The starting design is a 94-residue minibinder that rests two helices and the long loop between them against a putative sterol carrier protein from Pseudogracilibacillus.

Target sequence: MDIDRMPLNEIWQEIDRKANEQPILLKDMNATYSFTITGNDEGTYGLTFSDGIATVIDGGINDADCSLTMSVDNFRKLLQGNLNSATAFMTGRLKVKGNIGLALKLENLLKKYSL

Starting binder sequence: DEEEEEEEEALKKAKRRLKNTKAFLRNLTKHEAKKRGGGGHHSEGEEDEEDLEFDFSDYDDNTLKELRKDAEKYKRLYKKKIKKLKKKLKKKKQ

Modelled complex:
Amino acid sequence: MDIDRMPLNEIWQEIDRKANEQPILLKDMNATYSFTITGNDEGTYGLTFSDGIATVIDGGINDADCSLTMSVDNFRKLLQGNLNSATAFMTGRLKVKGNIGLALKLENLLKKYSL
Amino acid sequence: DEEEEEEEEALKKAKRRLKNTKAFLRNLTKHEAKKRGGGGHHSEGEEDEEDLEFDFSDYDDNTLKELRKDAEKYKRLYKKKIKKLKKKLKKKKQ
């Protein structure tokens, strides 16, 4: 899978498919995320975790526990395990509203998937 | 002056990055103090959202040590950048 060349909408379809292939990895995840992705391929998406199920919501989620804003390039790095969320926050590459700890938790979850 | 506008925007970005870095360090220090069992007083009535809501419980001590090292580096970098930009803007306004 070459995320660096995938359109954003296809990346989100793959997230929805892959996340639910291994529901045991999601058993401790109970949070809502909203992603505002900027750049040449932009969009707003929601991602919820509840009861071992990941759900992608086109258009985002109002009042998410953690709202993230980043470029599409940094979004691809996050999915690949190549973006340190704390460092990105401090350097302004990642904007966070709500609980930054949930961004760190998401980063750790993504490292368990082979992307 | 186009150059002056670019330097003012760079100053705003550096100030925000310093603010984010200081907030990260402040909350990391609070977390480290709680783990050492210090006589930390539970803060009540604090309503500044920038002063709270960092949960580091999923990170081990080595990871937090590296993050502190990085944050201290960024703090020094942004302070230096702000100082340089303020000097440039001050000269142009005199």

Every complex described here is modelled, and every binding outcome is a prediction from those models, not a measurement.

On the binder's first helix, Arg17 and Asn20 hydrogen-bond to the backbone of target Thr91 and Phe89, respectively. Binder Thr21 and Phe24 gather around target Met90, joined by Ala71 and Tyr74 from the second helix. In the loop, Phe54 lies against target Phe89 and Ile100, while Phe56 and Tyr59 meet target Leu104. Each mutant makes one or more swaps in the best binder so far, called the incumbent.

The first mutant has isoleucine in place of both Thr21 and Tyr74. Predicted affinity after these swaps stands far below that of the incumbent. Thr21 touches target Met90, and Tyr74 spreads over target Thr87, Met90 and Thr91, but the mutant cannot be placed reliably on the target. Isoleucine might seem a natural partner for methionine, yet hydrophobicity alone does not ensure a fit. Either swap could be responsible.

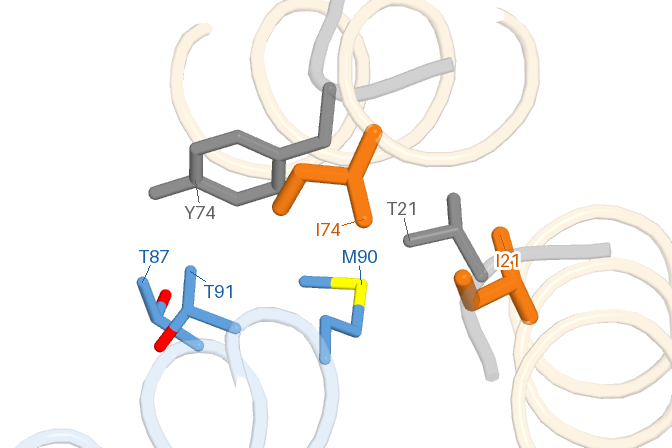
Isoleucine in place of Thr21 and Tyr74 near target Thr87, Met90 and Thr91, with old side chains gray, new ones orange and target residues blue. Dashes in these pictures mark polar contacts in a single prediction; the text follows the consensus of the predictions, so the two can differ.

The mutant with leucine in place of Phe56 is predicted to bind about as well as the incumbent. The phenyl ring rests on target Leu104, which the smaller leucine only grazes. That contact appears to contribute little, and the swap is not kept.

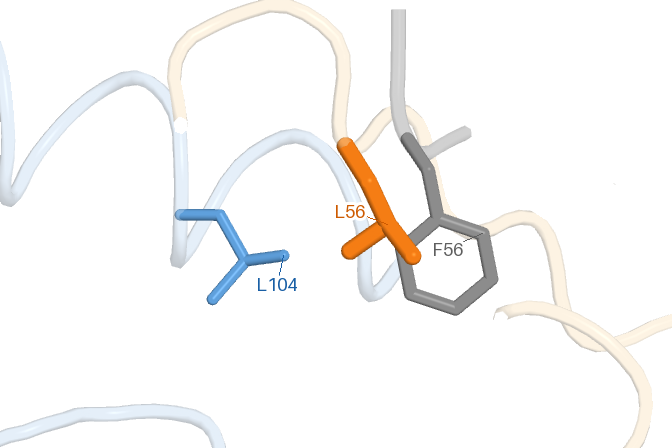
Leucine in place of Phe56, beside target Leu104.

Arginine in place of Glu53 with methionine in place of Ala71 is a mutant to drop, predicted to bind far worse. Glu53 skims target residues Gly98 to Gly101, and Ala71 sits against target Met90. No dependable complex emerges for the mutant. A long side chain at 71 may crowd Met90, though the charge reversal at 53 could also matter.

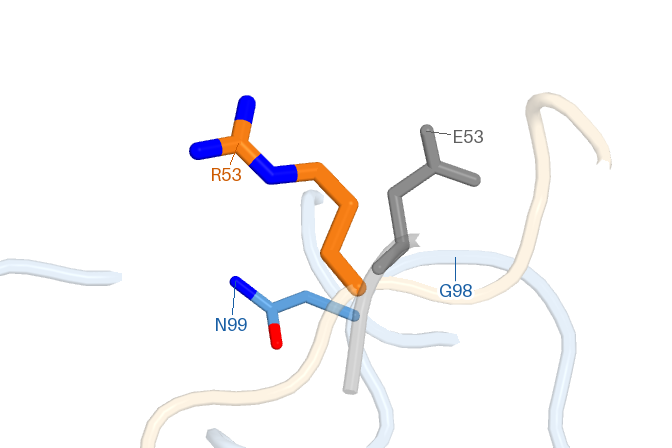
Arginine in place of Glu53, with target Gly98 and Asn99.

For arginine in place of Thr21, serine in place of Glu53, glutamate in place of Asp58 and aspartate in place of Tyr74, the model predicts severely impaired binding. Glu53 and Asp58 touch the target only lightly, whereas Thr21 and Tyr74 flank its Met90. The new contacts are uncertain, but putting charges around a nonpolar methionine is plausibly costly, since charged groups resist losing their water.

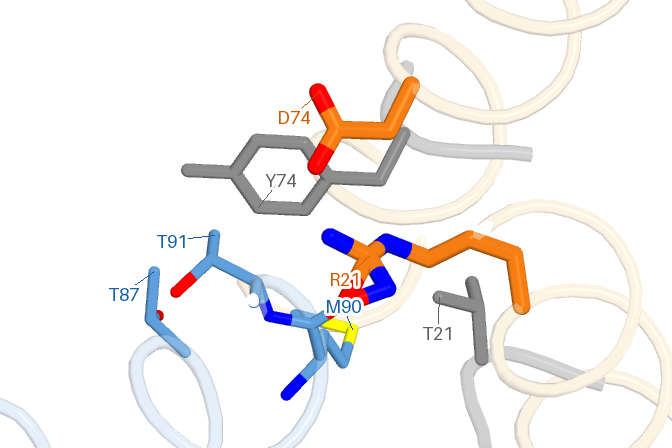
Aspartate in place of Tyr74 and arginine in place of Thr21, with target Thr87, Met90 and Thr91.

With tyrosine in place of Asp55 and phenylalanine in place of Tyr59, the binder is expected to hold the target less firmly. Asp55 makes only glancing contact, while Tyr59 leans on target Leu104 and hydrogen-bonds to its backbone and to target Glu107. Phenylalanine lacks tyrosine's hydroxyl, and position 55 trades charge for bulk. Without a trustworthy structure or separate swaps, neither change can take the blame.

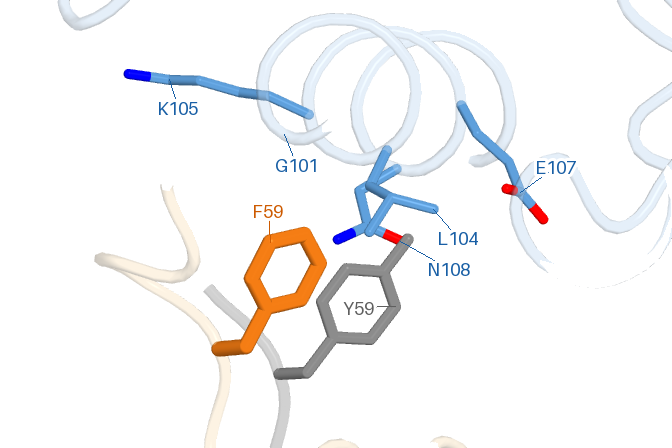
Phenylalanine in place of Tyr59, with target Leu104, Glu107 and their neighbours.

With isoleucine in place of Leu52 and asparagine in place of Tyr78, predicted affinity stands above that of the incumbent. Leu52 has no lasting contact, but Ile52 settles against target Phe89 and Ile100. Next door, binder Asp51 now meets target Lys97 and pairs backbone to backbone with target Gly98. Binder Asn20 gains target Met90, Phe56 leaves target Leu104, and position 78 gives up its faint touch on target Met90 and Thr91.

Isoleucine branches close to the backbone and favors an extended chain, so it may help align the loop with the target, although its effect is not isolated. Both swaps pass into the new incumbent.

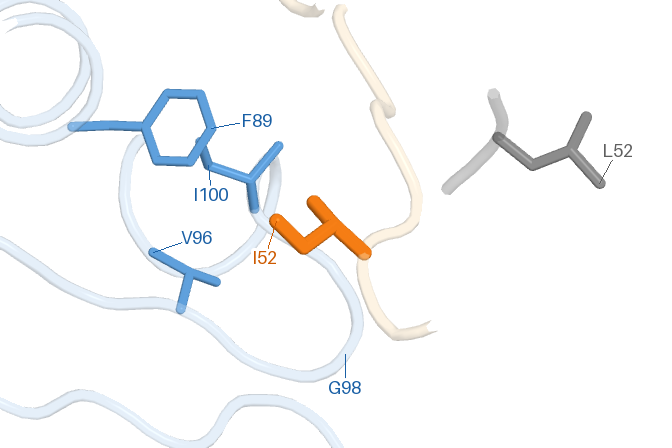
Isoleucine in place of Leu52, with target Phe89, Val96, Gly98 and Ile100.

The mutant with tyrosine in place of Phe54 is expected to bind far less avidly than the incumbent. Phe54 lies on the hydrophobic pair of target Phe89 and Ile100, and adding a hydroxyl leaves the binder without a convincing placement. The polar group may be hard to accommodate there, at least with the surrounding binder residues as they now are.

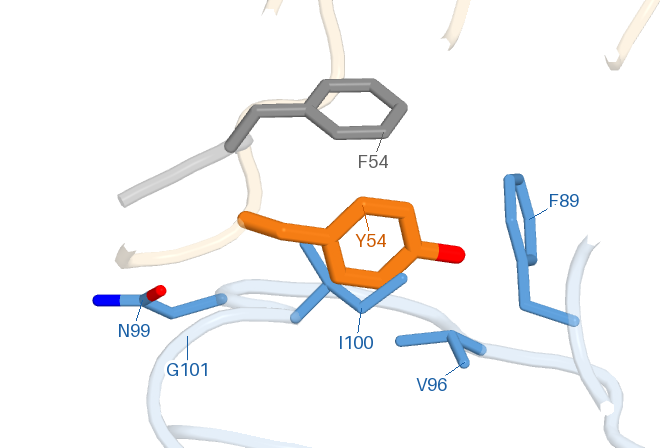
Tyrosine in place of Phe54, with target Phe89, Ile100 and nearby residues.

Valine in place of Ile52 is a swap to drop, with much weaker binding predicted. Valine keeps the branching but is one carbon smaller, and the model no longer settles on a bound arrangement. Branching alone therefore seems insufficient: the side chain probably needs isoleucine's reach to engage target Phe89 and Ile100.

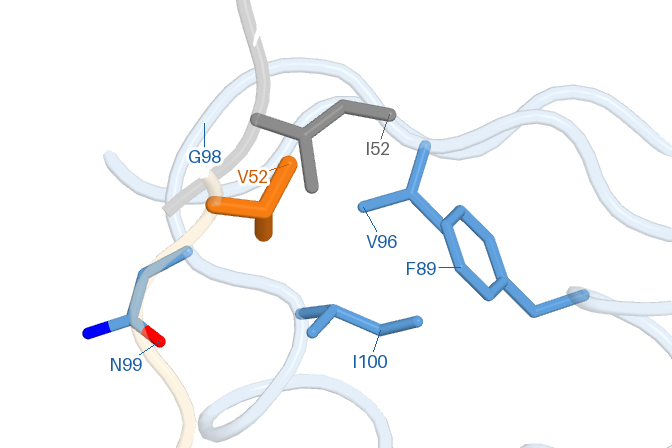
Valine in place of Ile52, with target Phe89, Val96 and Ile100.

For threonine in place of Asn20, lysine in place of Thr21, arginine in place of Ile52 and lysine in place of Glu53, the computed result is greatly impaired binding. In the incumbent, Asn20, Thr21 and Ile52 between them cover target Phe89, Met90 and Ile100, and the Glu53 backbone hydrogen-bonds to that of target Gly98 and Ile100. The mutant's contacts are unresolved, but so much positive charge likely suits this greasy patch poorly.

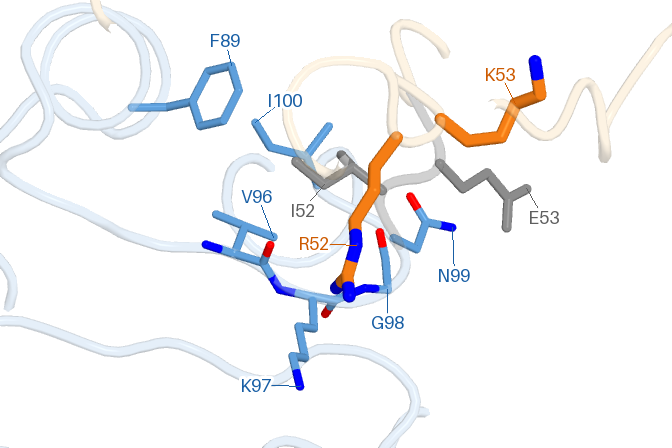
Lysine in place of Glu53 and arginine in place of Ile52, with target Phe89 and Val96 through Ile100.

With leucine in place of Ala71, the binder is predicted to hold the target far less firmly. Alanine's methyl group already reaches target Met90, and the leucine version finds no reliable fit. The likely lesson is that this spot has little spare room, even for a chemically compatible side chain.

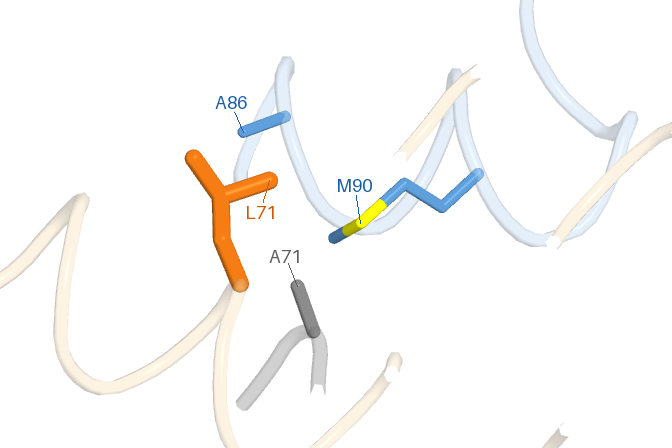
Leucine in place of Ala71, with target Ala86 and Met90.

Now take asparagine in place of Arg17, glutamine in place of Glu53, tyrosine in place of Phe54 and alanine in place of Tyr74. Modelled affinity stands above that of the incumbent, and all four swaps are carried forward. Asn17 preserves the hydrogen bond to the backbone of target Thr91 and adds contact with target Met90. Gln53 keeps the backbone pairing. Tyr54 retains target Ile100 but leaves Phe89, and Ala74 retains target Met90 but leaves Thr87.

Elsewhere, binder Phe24 reaches target Ile100, and Tyr59 bonds to the backbone of target Gly101 and Lys105. Binder Asn20 and Asp58 lose some contacts. Notice that Tyr54, very damaging alone, is tolerated in this company. Perhaps the smaller residues at 17 and 74 let the binder reseat itself, but no single swap can be credited.

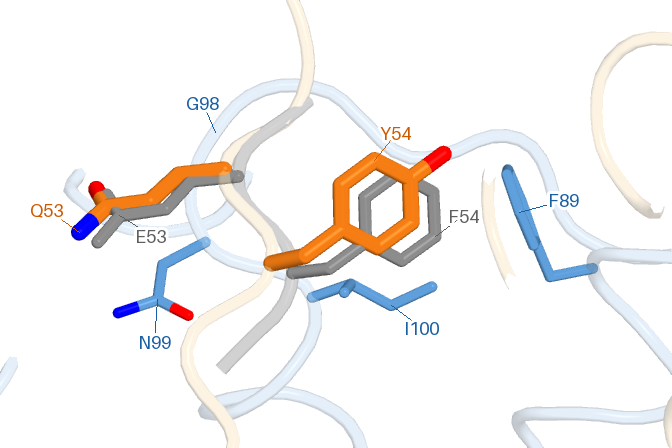
Glutamine in place of Glu53 and tyrosine in place of Phe54, with target Phe89, Gly98, Asn99 and Ile100.

Phenylalanine in place of Tyr59, made alone, is a keeper: it is predicted to bind better and becomes the incumbent. The hydrogen bonds to target Gly101 and Lys105 disappear, and the ring instead nestles against both residues as well as target Leu104. A hydrogen bond at an interface must repay the cost of leaving water, and here close nonpolar contact seems the better bargain. The earlier loss involving this swap may reflect its partner, Tyr55, or the different background.

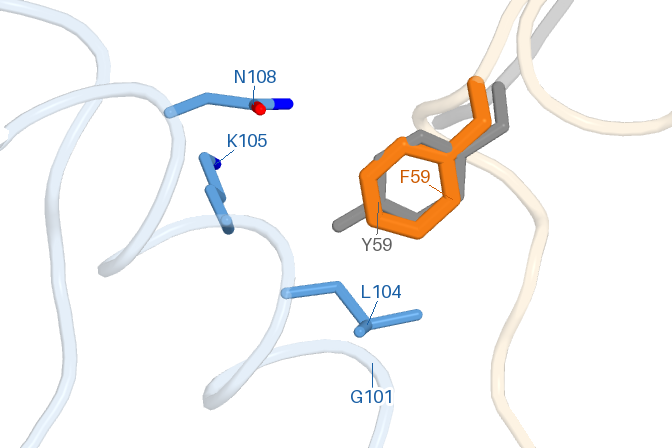
Phenylalanine in place of Tyr59, with target Gly101, Leu104, Lys105 and Asn108.

The mutant with glycine in place of Ala74 is predicted to bind less avidly than the incumbent. Without the methyl group, position 74 scarcely reaches target Met90. Binder Thr21 also loses a hydrogen bond to the Met90 backbone, and Phe24 parts from target Ala86. Lost packing and glycine's tendency to loosen helices could both contribute.

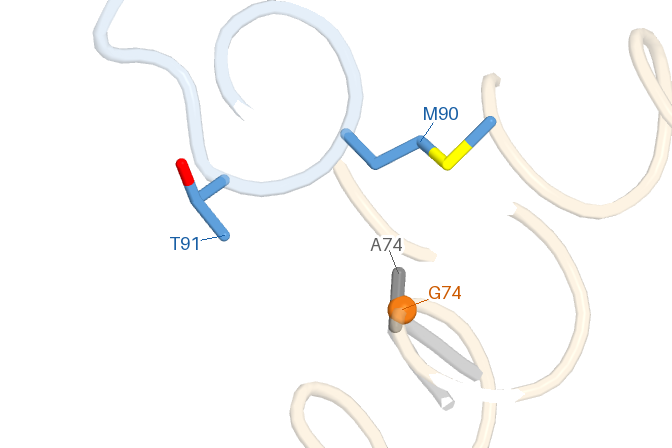
Glycine in place of Ala74, with target Met90 and Thr91.

For glutamate in place of Lys13 and lysine in place of Arg26, the model predicts essentially unaltered binding, so the incumbent stays. Lys13 rests on target Gly92, which glutamate merely brushes, and neither residue at 26 engages the target. Tolerance of a charge reversal suggests that position 13 is peripheral.

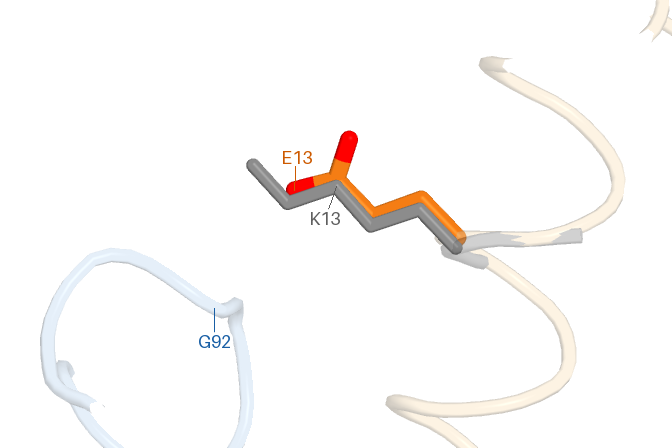
Glutamate in place of Lys13, beside target Gly92.

With methionine in place of Asn17, serine in place of Asn20, valine in place of Ile52 and glutamate in place of Phe59, the binder is expected to hold the target much less firmly. The original residues span the site from target Thr91 and Phe89 to Leu104, and the mutant has no well-defined position. Val52 is already predicted to be harmful alone, and glutamate is probably a poor substitute for a ring lying on the target's helix.

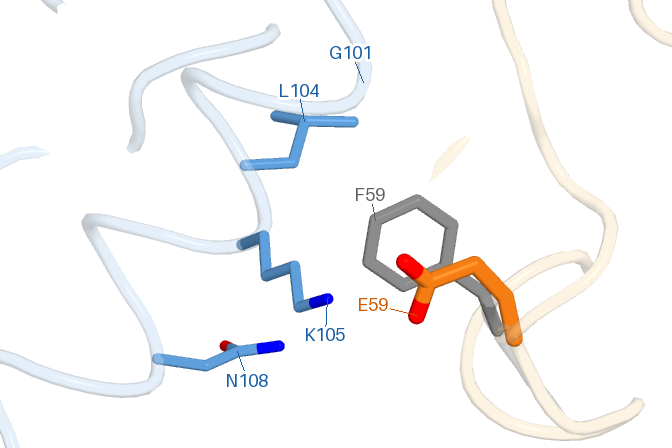
Glutamate in place of Phe59, with target Gly101, Leu104, Lys105 and Asn108.

With valine in place of the binder's Leu89, computed affinity stands about level with that of the incumbent. Neither side chain makes sustained contact with the target, which fits the neutral result. Leucine is retained.

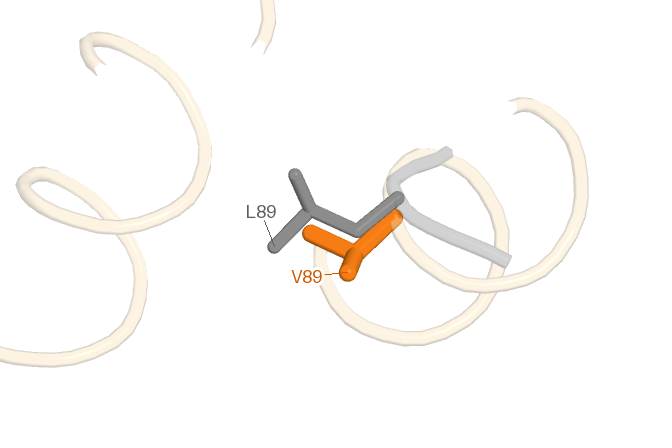
Valine in place of binder Leu89, with no target residue near enough to draw.

The mutant with aspartate in place of Asn20, asparagine in place of Ile52, methionine in place of Gln53 and proline in place of Ala71 is expected to bind far less avidly than the incumbent. Its modelled placement is too uncertain to read, but there are several suspects. Asp20 brings charge toward target Phe89, Asn52 removes a hydrophobic partner of target Phe89 and Ile100, and proline may distort the binder helix facing target Met90.

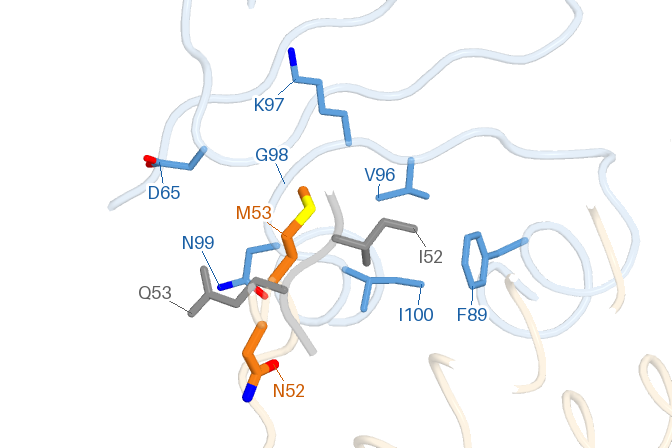
Methionine in place of Gln53 and asparagine in place of Ile52, with target Phe89 and Val96 through Ile100.

Valine in place of Ala71 is one to drop, predicted to bind far worse. Valine still touches target Met90, but binder Thr21 loses its hydrogen bond to that residue's backbone, and Phe24 loses target Ala86. Even modest extra bulk appears to wedge the neighbouring contacts apart, in keeping with the leucine and methionine mutants at this position.

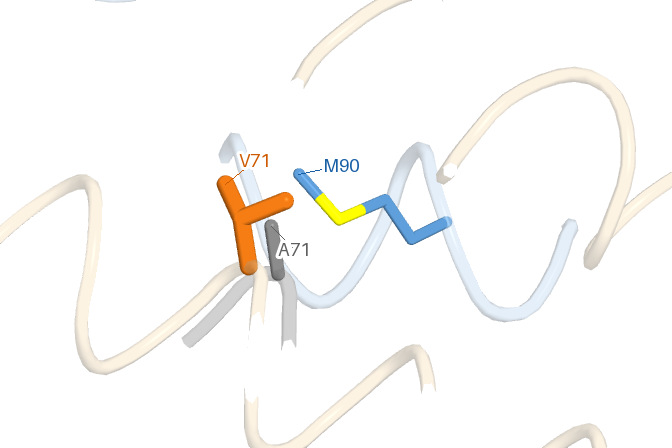
Valine in place of Ala71, beside target Met90.

The best design overall is the incumbent established by the lone swap of phenylalanine in place of Tyr59. It differs from the start by Asn17, Ile52, Gln53, Tyr54, Phe59, Ala74 and Asn78. Its interface is modelled with confidence, and its predicted binding is far better than that of the starting design.

Final binder sequence: DEEEEEEEEALKKAKRNLKNTKAFLRNLTKHEAKKRGGGGHHSEGEEDEEDIQYDFSDFDDNTLKELRKDAEKAKRLNKKKIKKLKKKLKKKKQ

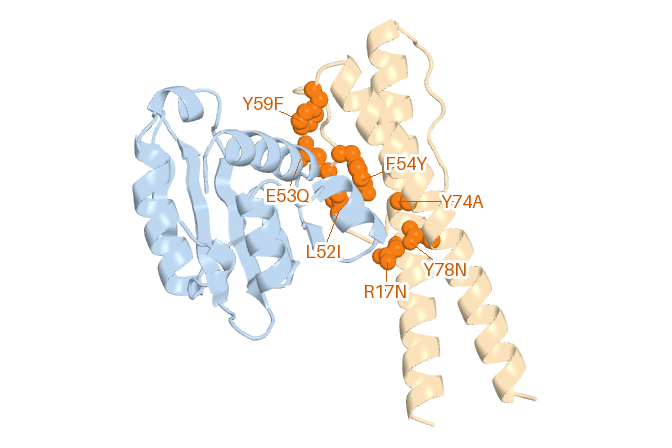
The whole final complex, with the target pale blue, the binder pale orange and side chains that differ from the start as orange spheres.

The predictions favor a binder that closely surrounds target Met90. Binder Asn17, Thr21 and Asn78 offer neutral polar groups to the backbone of target Met90 and Thr91, while Phe24 lays an aromatic ring across target Ala86, Phe89, Met90 and Ile100. Alanine suits binder positions 71 and 74: every larger residue tried at 71 comes with a large loss, and glycine at 74 seems too small.

In the binder's loop, they favor isoleucine at 52 against target Phe89 and Ile100, with the backbone of residues 51 and 53 paired to target Gly98 and Ile100. An aromatic ring at 54 covers target Ile100, and phenylalanine at 59 lies on target Gly101, Leu104 and Lys105. Binder Asp58 adds a salt bridge to target Lys105, though its worth is not tested alone.

The predictions argue against adding bulk at binder position 71, shortening Ile52, or introducing Tyr54 without its companion swaps. Less directly, they also discourage new charges facing the hydrophobic surface formed by target Phe89, Met90, Ile100 and Leu104.